# Substitutions in a minibinder against FAD synthase

An arginine on a helix of FAD synthase, from Pseudonocardiaceae, marks this site: its charged tip can form salt bridges and hydrogen bonds, while its long stem offers a surface to lean on. The binder is a 74-residue miniprotein. All structures and binding effects here are computed, and none is an experimental result.

Target sequence: MTAVPTQHTDAPAGIPVWHGVDEVPAGSGPCVVALGVFDGLHRGHRRIVATARATARAVARRRGLPVLLVTFDPHPARVLGTGRDTAALSTLGHRAELAADAGADAVCVLRFTRELAARTPQEFAREVLVAGLRAAAVVVGADFTFGARGAGTVGTLRELGRELGFTAHGVDLLQDAGTTCSSTHARRCLRAGDLAGAERALGRPHRVHGQRRSDRVVLEPDTALPPPGRYRALVGDRPATVEIDLRGGLRLLGAVTTGRDGTVAVTFPGAGTAAR

Starting binder sequence: MDVEPEEVFPFGDDDPVVVKQEKDEDGNEIIVIYSNVDDVSEERAEKIVEKLEEKLGVDFTYELEGNDIIVRPK

Computed backbone of the complex, before any changes:
Amino acid sequence: MTAVPTQHTDAPAGIPVWHGVDEVPAGSGPCVVALGVFDGLHRGHRRIVATARATARAVARRRGLPVLLVTFDPHPARVLGTGRDTAALSTLGHRAELAADAGADAVCVLRFTRELAARTPQEFAREVLVAGLRAAAVVVGADFTFGARGAGTVGTLRELGRELGFTAHGVDLLQDAGTTCSSTHARRCLRAGDLAGAERALGRPHRVHGQRRSDRVVLEPDTALPPPGRYRALVGDRPATVEIDLRGGLRLLGAVTTGRDGTVAVTFPGAGTAAR
Amino acid sequence: MDVEPEEVFPFGDDDPVVVKQEKDEDGNEIIVIYSNVDDVSEERAEKIVEKLEEKLGVDFTYELEGNDIIVRPK
Repeated sequence: MTAVPTQHTDAPAGIPVWHGVDEVPAGSGPCVVALGVFDGLHRGHRRIVATARATARAVARRRGLPVLLVTFDPHPARVLGTGRDTAALSTLGHRAELAADAGADAVCVLRFTRELAARTPQEFAREVLVAGLRAAAVVVGADFTFGARGAGTVGTLRELGRELGFTAHGVDLLQDAGTTCSSTHARRCLRAGDLAGAERALGRPHRVHGQRRSDRVVLEPDTALPPPGRYRALVGDRPATVEIDLRGGLRLLGAVTTGRDGTVAVTFPGAGTAAR
Repeated sequence: MDVEPEEVFPFGDDDPVVVKQEKDEDGNEIIVIYSNVDDVSEERAEKIVEKLEEKLGVDFTYELEGNDIIVRPK
């Protein structure tokens, strides 16, 4: 009987996805870490990844270093109960796909638990960033906080980096029409039915993923959706009308209903809504 | 013995670069601009160098070395 390799790193995006630092291959590194929640990988998040790519080339000159996107699951605000809207702008699979498109070479998903939340900034930097990932540089949004009670900032990372042997870089978030591009802003646009606003913030049309069963798509709980109503959308690559009901259920209308069951993506273009 | 950190300059909304002061083979101070893209066009290089000139108040010449922009004062 031949042993079958474990496929835990096989991702739809074509780059490795590691669940925890223990899955990062032995002898990996050094790397440049883009660190954040990255739900939705909006335009501001893409700037963080782009900065990480440029930094990776500066650190290693000719060959560059790999860029590792480090994210959290579940969303830290949901675990900590901070009362913010955490409707998911991406699944982990979609996030990894978006990370690859933005130029990351791998994704590391840290399980966000109360234990992880209780680590000091110093413990997180030593155990995760240095020992676990061998970061040569860490790139974050300028407003990023980490460690117990959010005590760690970009300034904290810079100080720890001088001690521990990495550099740290804060990236100002992108402004659009006087409003910071953010996950909060994208979610607000979606709640308002402003698909064009959401698309401007995300740098792409909003897309949800679920399991198709006949004329319905079953979504993960807490998936970010526009309000109940009918929408011109794409189901996979095919134009379709979809209906969102009062409970957030999603139905496929018309000719698309003859498609196969299974995993499906539904895309909401900013110019696509005609119905009220 | 502290090494000065490289500076990150956000040139354009989606295309940041890293600007780093280095030395050439002869020990002369130069500036190297590292990009997030794999193939830096002459047009992009000119825009980046123009913004650097504006920021520093110095006229530069540059050459492309693969994906890197090597910058020297005029």

That arginine is the target's Arg57, which shares a helical face with Arg47, Ala50, Thr51, Arg53, Ala54, Thr55 and Ala58. Arg61 follows in a loop, and Thr167 and His169 lie on a neighbouring strand. The binder covers this surface with strands and loops.

Each mutant is compared with the parent, the best design up to that point. Substitutions are always in the binder.

## Lys20Ile and Ser35Thr

This pair is predicted to leave binding about unchanged, so the parent stays. In the second strand, Lys20 hydrogen-bonds to the backbone of the target's Ala58, whereas isoleucine rests against Ala58 and Arg61, perhaps an even trade. Loop residue 35 bonds to the target's Arg57 through its backbone, which serine and threonine both supply.

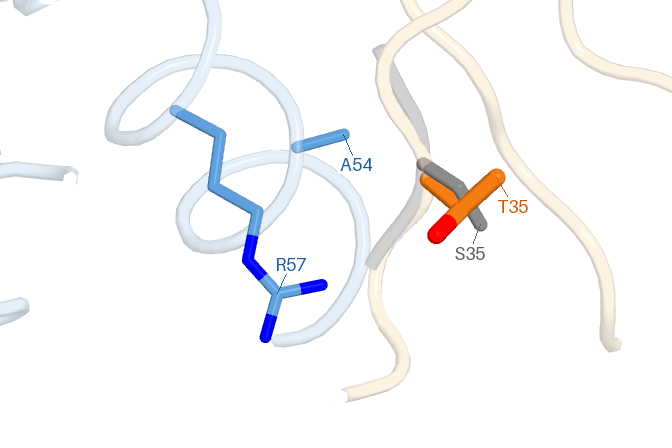
Ser35Thr near the target's Ala54 and Arg57, with the old side chain gray, the new one orange and target residues blue. Only one of the repeated predictions is pictured each time, with dashes for its possible hydrogen bonds; some don't hold up in repeat predictions, and the text doesn't count them.

## Pro16Lys and Asn36Gly

The mutant underperforms badly in silico and is dropped. In the parent's loops, Pro16 lies against the target's Ala50 and Thr51, while Asn36 touches Ala50 and bonds to Arg53 through its backbone. The mutant cannot be placed reliably on the target. Both substitutions add flexibility, and lysine brings positive charge to an arginine-rich face, so either could be responsible.

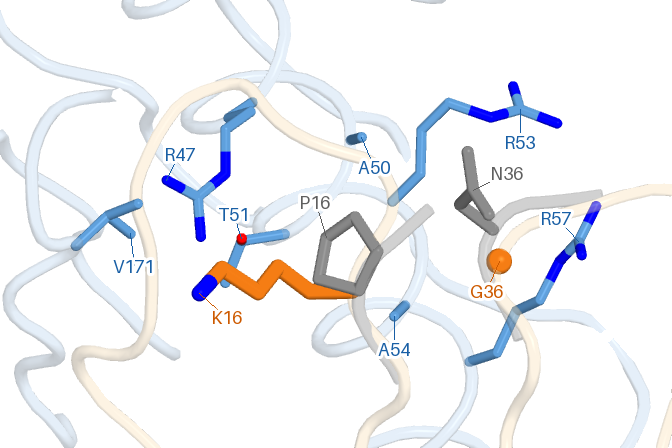
Pro16Lys and Asn36Gly overlaid on the parent's position, near the target's Arg47, Ala50, Thr51, Arg53 and Arg57.

## Val17Trp

Val17Trp is expected to hurt severely and is discarded. Val17, in the second strand, only grazes the target's Ala54, and with tryptophan no dependable binding arrangement emerges. The large ring may crowd the interface or disturb the binder's own fold.

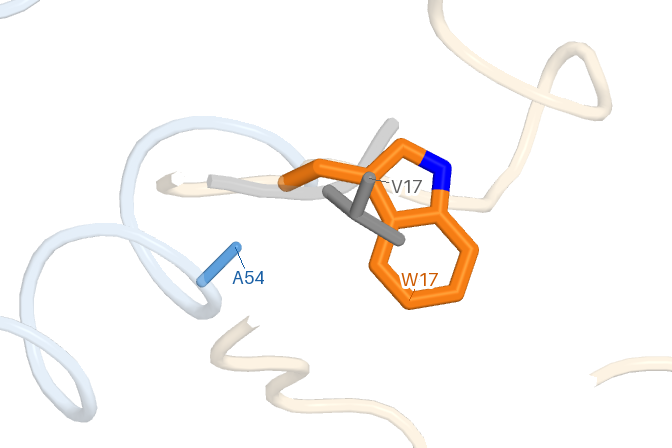
Val17Trp overlaid on the parent's position, beside the target's Ala54.

## Tyr34Phe

Tyr34Phe is predicted to improve binding and becomes the parent. With or without its hydroxyl, this third-strand ring lies against the target's Arg57, Ala58 and Arg61. Elsewhere, the binder's Val32 and Asp68 reach Arg61, the latter by a salt bridge, and Pro16 meets Arg47, while Val18 leaves Ala58. The gain may come from this resettling.

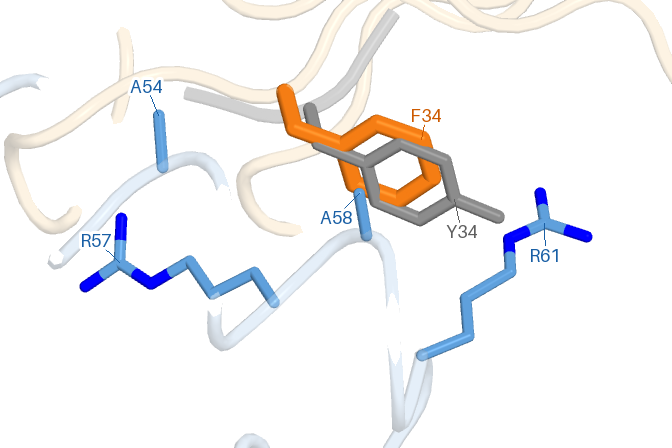
Tyr34Phe among the target's Ala54, Arg57, Ala58 and Arg61.

## Lys20Arg

No real change in binding is expected, and lysine stays. Arginine keeps the hydrogen bond to the backbone of the target's Ala58 and adds some contact with that residue. Together with the isoleucine result, this suggests a tolerant position.

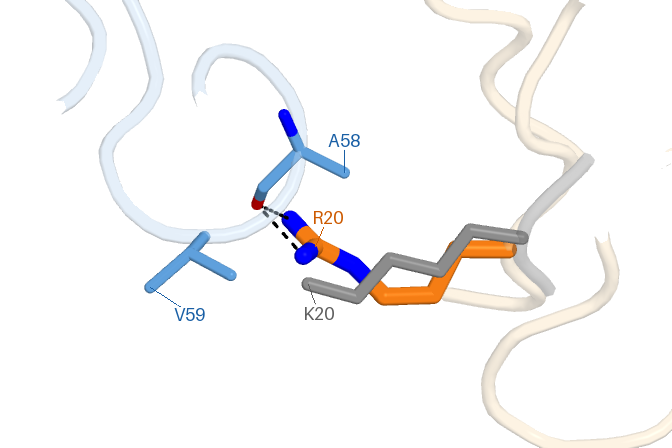
Lys20Arg beside the target's Ala58 and Val59.

## Pro10Gln

This mutant outperforms the parent in silico and replaces it. The loop proline hardly reaches the target's Arg47, but the longer, polar glutamine hydrogen-bonds to it, a plausible source of the gain. The binder's Asp15 also takes over from Pro16 against Ala50, and Val18 regains Ala58.

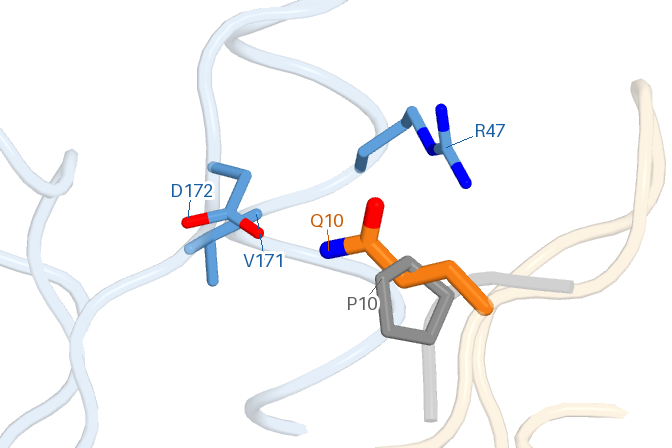
Pro10Gln with the target's Arg47, Val171 and Asp172.

## Asp14Asn

Asp14Asn is expected to hurt and is not kept. The loop aspartate just brushes the target's Arg47, and asparagine holds no lasting contact. The binder's Pro16 shifts from Arg47 to Ala50 and Thr51, while Asp15 and Asn36 lose contacts. The negative charge may help hold this loop near the arginine.

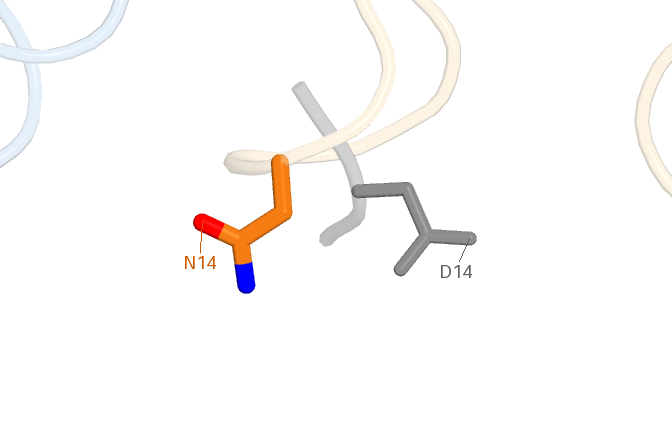
Asp14Asn, with no target residue close enough to be drawn.

## Pro16Ser

Serine here is predicted to impair binding, so proline remains. Pro16 rests on the target's Arg47; serine instead meets Ala50 and Thr51, hydrogen-bonding to the latter. Meanwhile the binder's Asp15 leaves Ala50, and Asn36 loses contact with Arg53. A new hydrogen bond apparently cannot replace proline's control of loop shape.

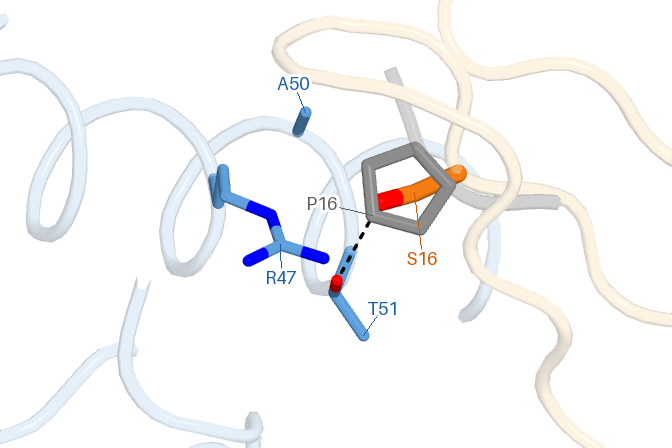
Pro16Ser near the target's Arg47, Ala50 and Thr51.

## Asp15His and Ile70Leu

The pair underperforms in silico and is set aside. Loop residue Asp15 touches the target's Ala50, whereas histidine finds no steady partner. Position 70, in the fifth strand, only skims Arg61 with either side chain. Losing the aspartate may matter, but an effect of leucine on the fold cannot be excluded.

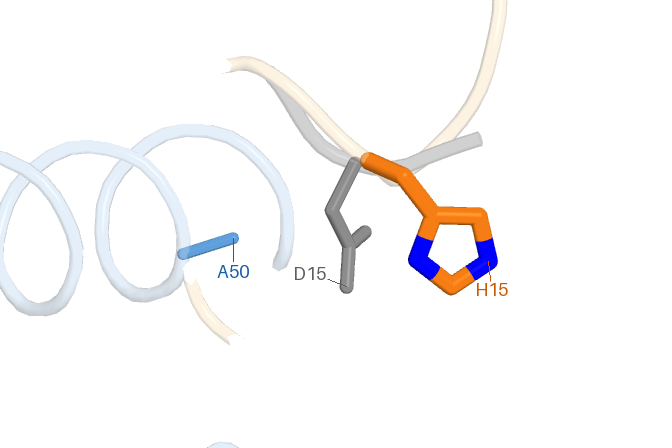
Asp15His beside the target's Ala50.

## Phe34Tyr and Asn67Gln

Together these are predicted to improve binding greatly, giving a new parent. The restored tyrosine keeps the target's Arg57 and Ala58 and exchanges Arg61 for Ala54. Glutamine, one carbon longer than the loop asparagine that scarcely reached Arg57, lies along that arginine and hydrogen-bonds to it.

The binder's Glu6 also settles against Thr55, Ala58 and Thr167, although the Gln10 bond to Arg47 and the contacts of Asp15 and Val32 disappear. Neither substitution can take sole credit. Since phenylalanine fared better earlier, the hydroxyl's value may depend on its surroundings.

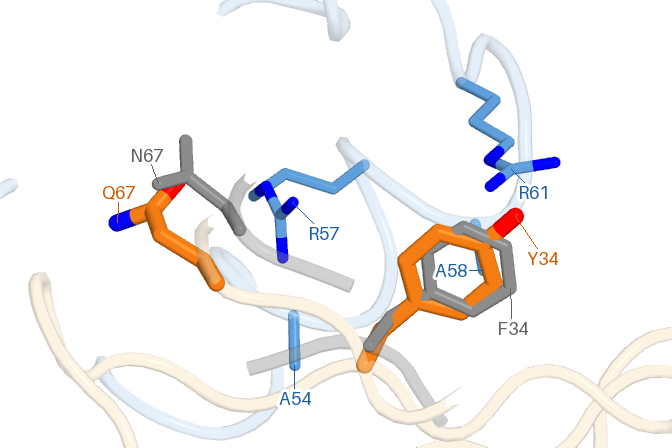
Phe34Tyr and Asn67Gln with the target's Ala54, Arg57, Ala58 and Arg61.

## Tyr34Val and Asn36Glu

This combination is expected to hurt greatly and is dropped. Valine still touches the target's Arg57 and Ala58 but loses Ala54, and the binder's Glu6 leaves Ala58. Glu36 gains contacts, including a salt bridge with Arg53 and a backbone bond to Arg57. These may fail to offset the missing ring, or glutamate may itself fit poorly.

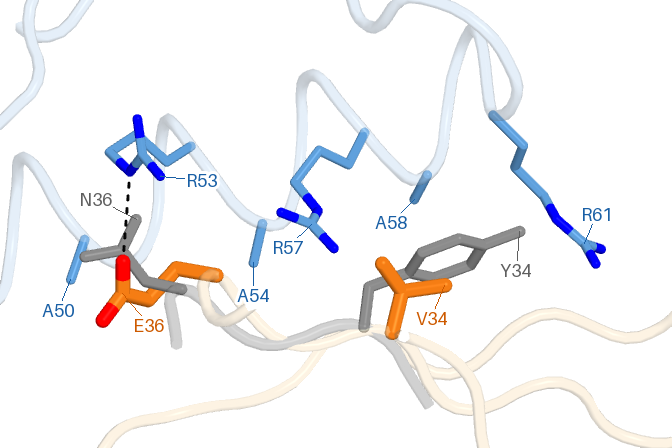
Tyr34Val and Asn36Glu along the target's Ala50, Arg53, Ala54, Arg57, Ala58 and Arg61.

## Val8Ser and Asp15Pro

In silico, this mutant underperforms, and the parent stands. Val8, in the first strand, sits against the target's Thr51 and His169, which the smaller, polar serine only brushes. Position 15 is marginal before and after, and the binder's Val18 loses Ala58. Poorer nonpolar contact is a likely cause, though proline could also distort its loop.

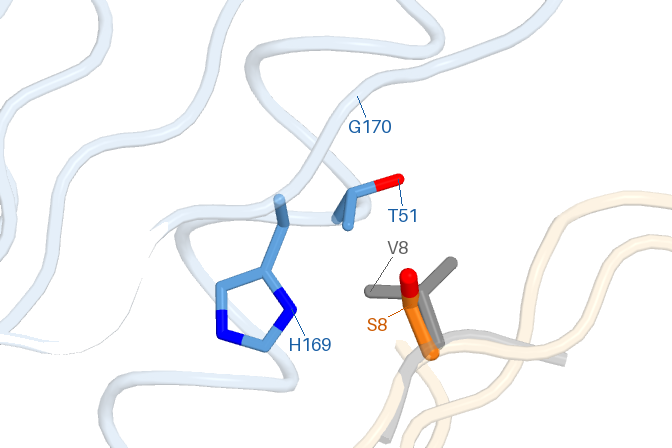
Val8Ser near the target's Thr51, His169 and Gly170.

## Tyr34Leu and Asp68Gln

These substitutions are predicted to impair binding severely and are not kept. They remove both the ring covering the target's Ala54, Arg57 and Ala58 and a fifth-strand salt bridge, which Asp68 now makes with Arg57. No trustworthy complex results, perhaps because two holds on one arginine go at once.

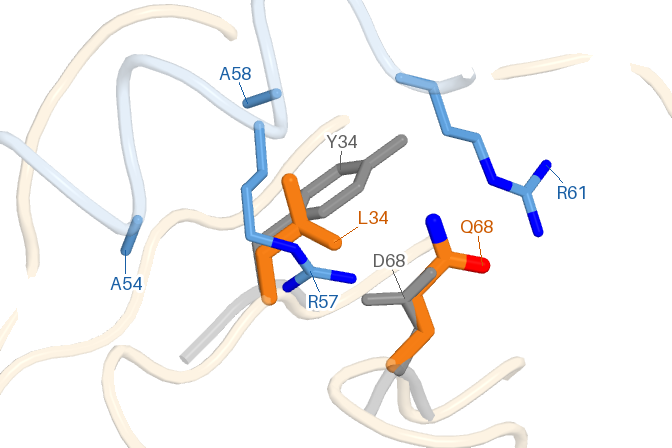
Tyr34Leu and Asp68Gln overlaid on the parent's position, by the target's Ala54, Arg57, Ala58 and Arg61.

## Val8Pro

Val8Pro is expected to hurt, so valine stays. Proline still contacts the target's Thr51 and His169, but the binder's Glu6 loses Thr55, Ala58 and its hydrogen bond to Thr167. Glu7 gains a salt bridge with Arg158, and Asp15 regains Ala50. Lacking a backbone NH, proline may bend the strand and displace Glu6.

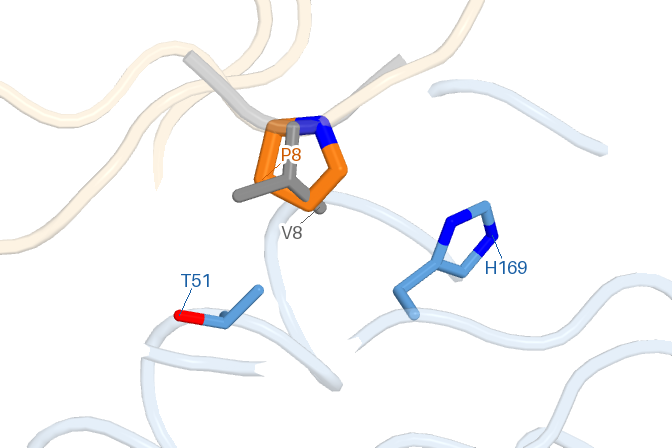
Val8Pro against the target's Thr51 and His169.

## Pro16Val

The valine mutant underperforms by a wide margin in silico and is discarded. Like serine, it moves from the target's Arg47 to Ala50 and Thr51. The binder's Gln10 picks up Arg47 and Asp13 pairs with Arg43, but Glu6 loses Thr55, Ala58 and Thr167. Polar and nonpolar replacements both do worse, pointing to proline's backbone restraint.

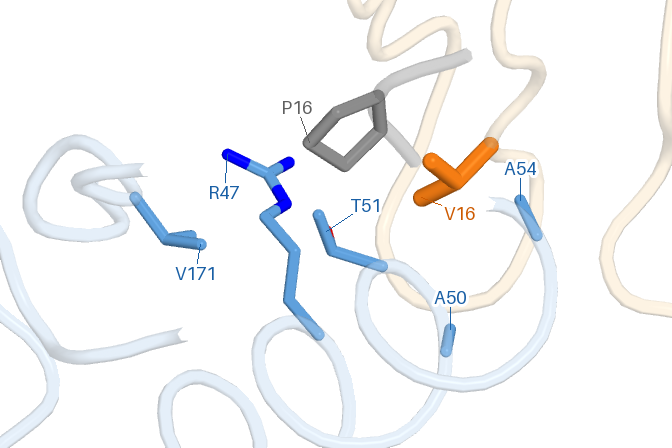
Pro16Val near the target's Arg47, Ala50, Thr51, Ala54 and Val171.

## Ser35Thr and Asn36Ala

This pair is expected to help and becomes the parent. Thr35 preserves the backbone bond to the target's Arg57. Ala36 gives up asparagine's side-chain contact with Arg53 but still touches Ala50 and bonds to Arg53 through its backbone. The contacts do not explain the gain. Threonine appeared earlier in a neutral pair, which hints at alanine without isolating it.

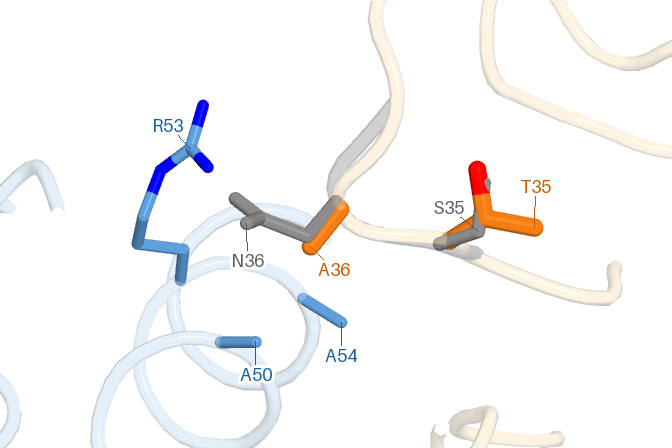
Ser35Thr and Asn36Ala beside the target's Ala50, Arg53 and Ala54.

## Glu6Lys

Glu6Lys is predicted to impair binding sharply and is dropped. The loop glutamate lies against the target's Thr55 and Ala58 and hydrogen-bonds to Thr167 and His169. Lysine keeps no steady contact, although the binder's Gln10 regains its bond to Arg47. The patch appears to want a hydrogen-bond acceptor, which lysine's charged tip cannot be.

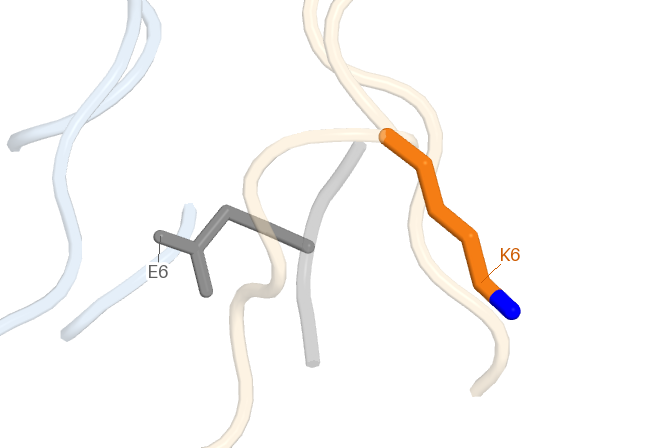
Glu6Lys with the parent overlaid on the mutant's position, and no target residue close enough to be drawn.

## What this target wants from a binder

The best design carries Pro10Gln, Ser35Thr, Asn36Ala and Asn67Gln, with position 34 back at tyrosine. It far outperforms the starting binder in silico, and its interface is modelled with confidence.

Final binder sequence: MDVEPEEVFQFGDDDPVVVKQEKDEDGNEIIVIYTAVDDVSEERAEKIVEKLEEKLGVDFTYELEGQDIIVRPK

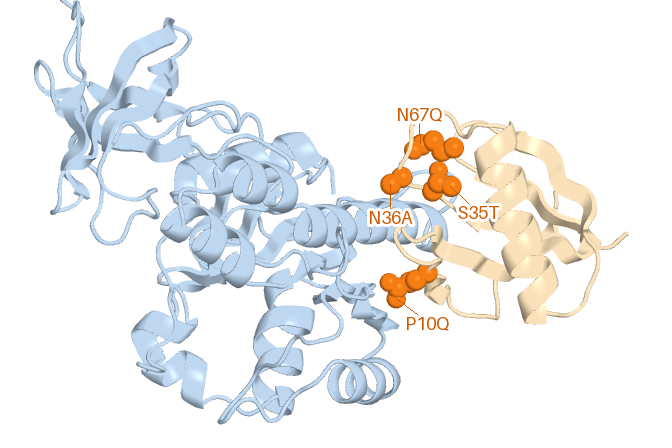
The final complex, with the target pale blue, the binder pale orange and side chains that differ from the start as orange spheres.

The predictions favor surrounding the target's Arg57 with an aromatic ring at binder position 34, glutamine at 67, aspartate at 68 and the backbone of 35. Alanine suffices at 36, where the backbone bonds to Arg53. The binder's Glu22 and Glu65 pair with Arg61, and Val18 covers Ala54, Thr55 and Ala58, though these three positions are untested.

Along the target's strand, the predictions favor glutamate at binder position 6 for Thr167 and His169, valine at 8 for Thr51 and His169, and glutamine at 10, which finally bonds to the backbone of Gly170 and Asp172. Near Arg47, they favor an acidic loop that retains Asp14 and Pro16. Position 20 is forgiving.

They disfavor lysine at 6, proline at 8, tryptophan at 17 and replacing Pro16. Aliphatic residues at 34 also look risky, although they appear only alongside other substitutions. Extra contacts alone do not ensure better predicted binding, especially when a substitution displaces the binder's existing ones.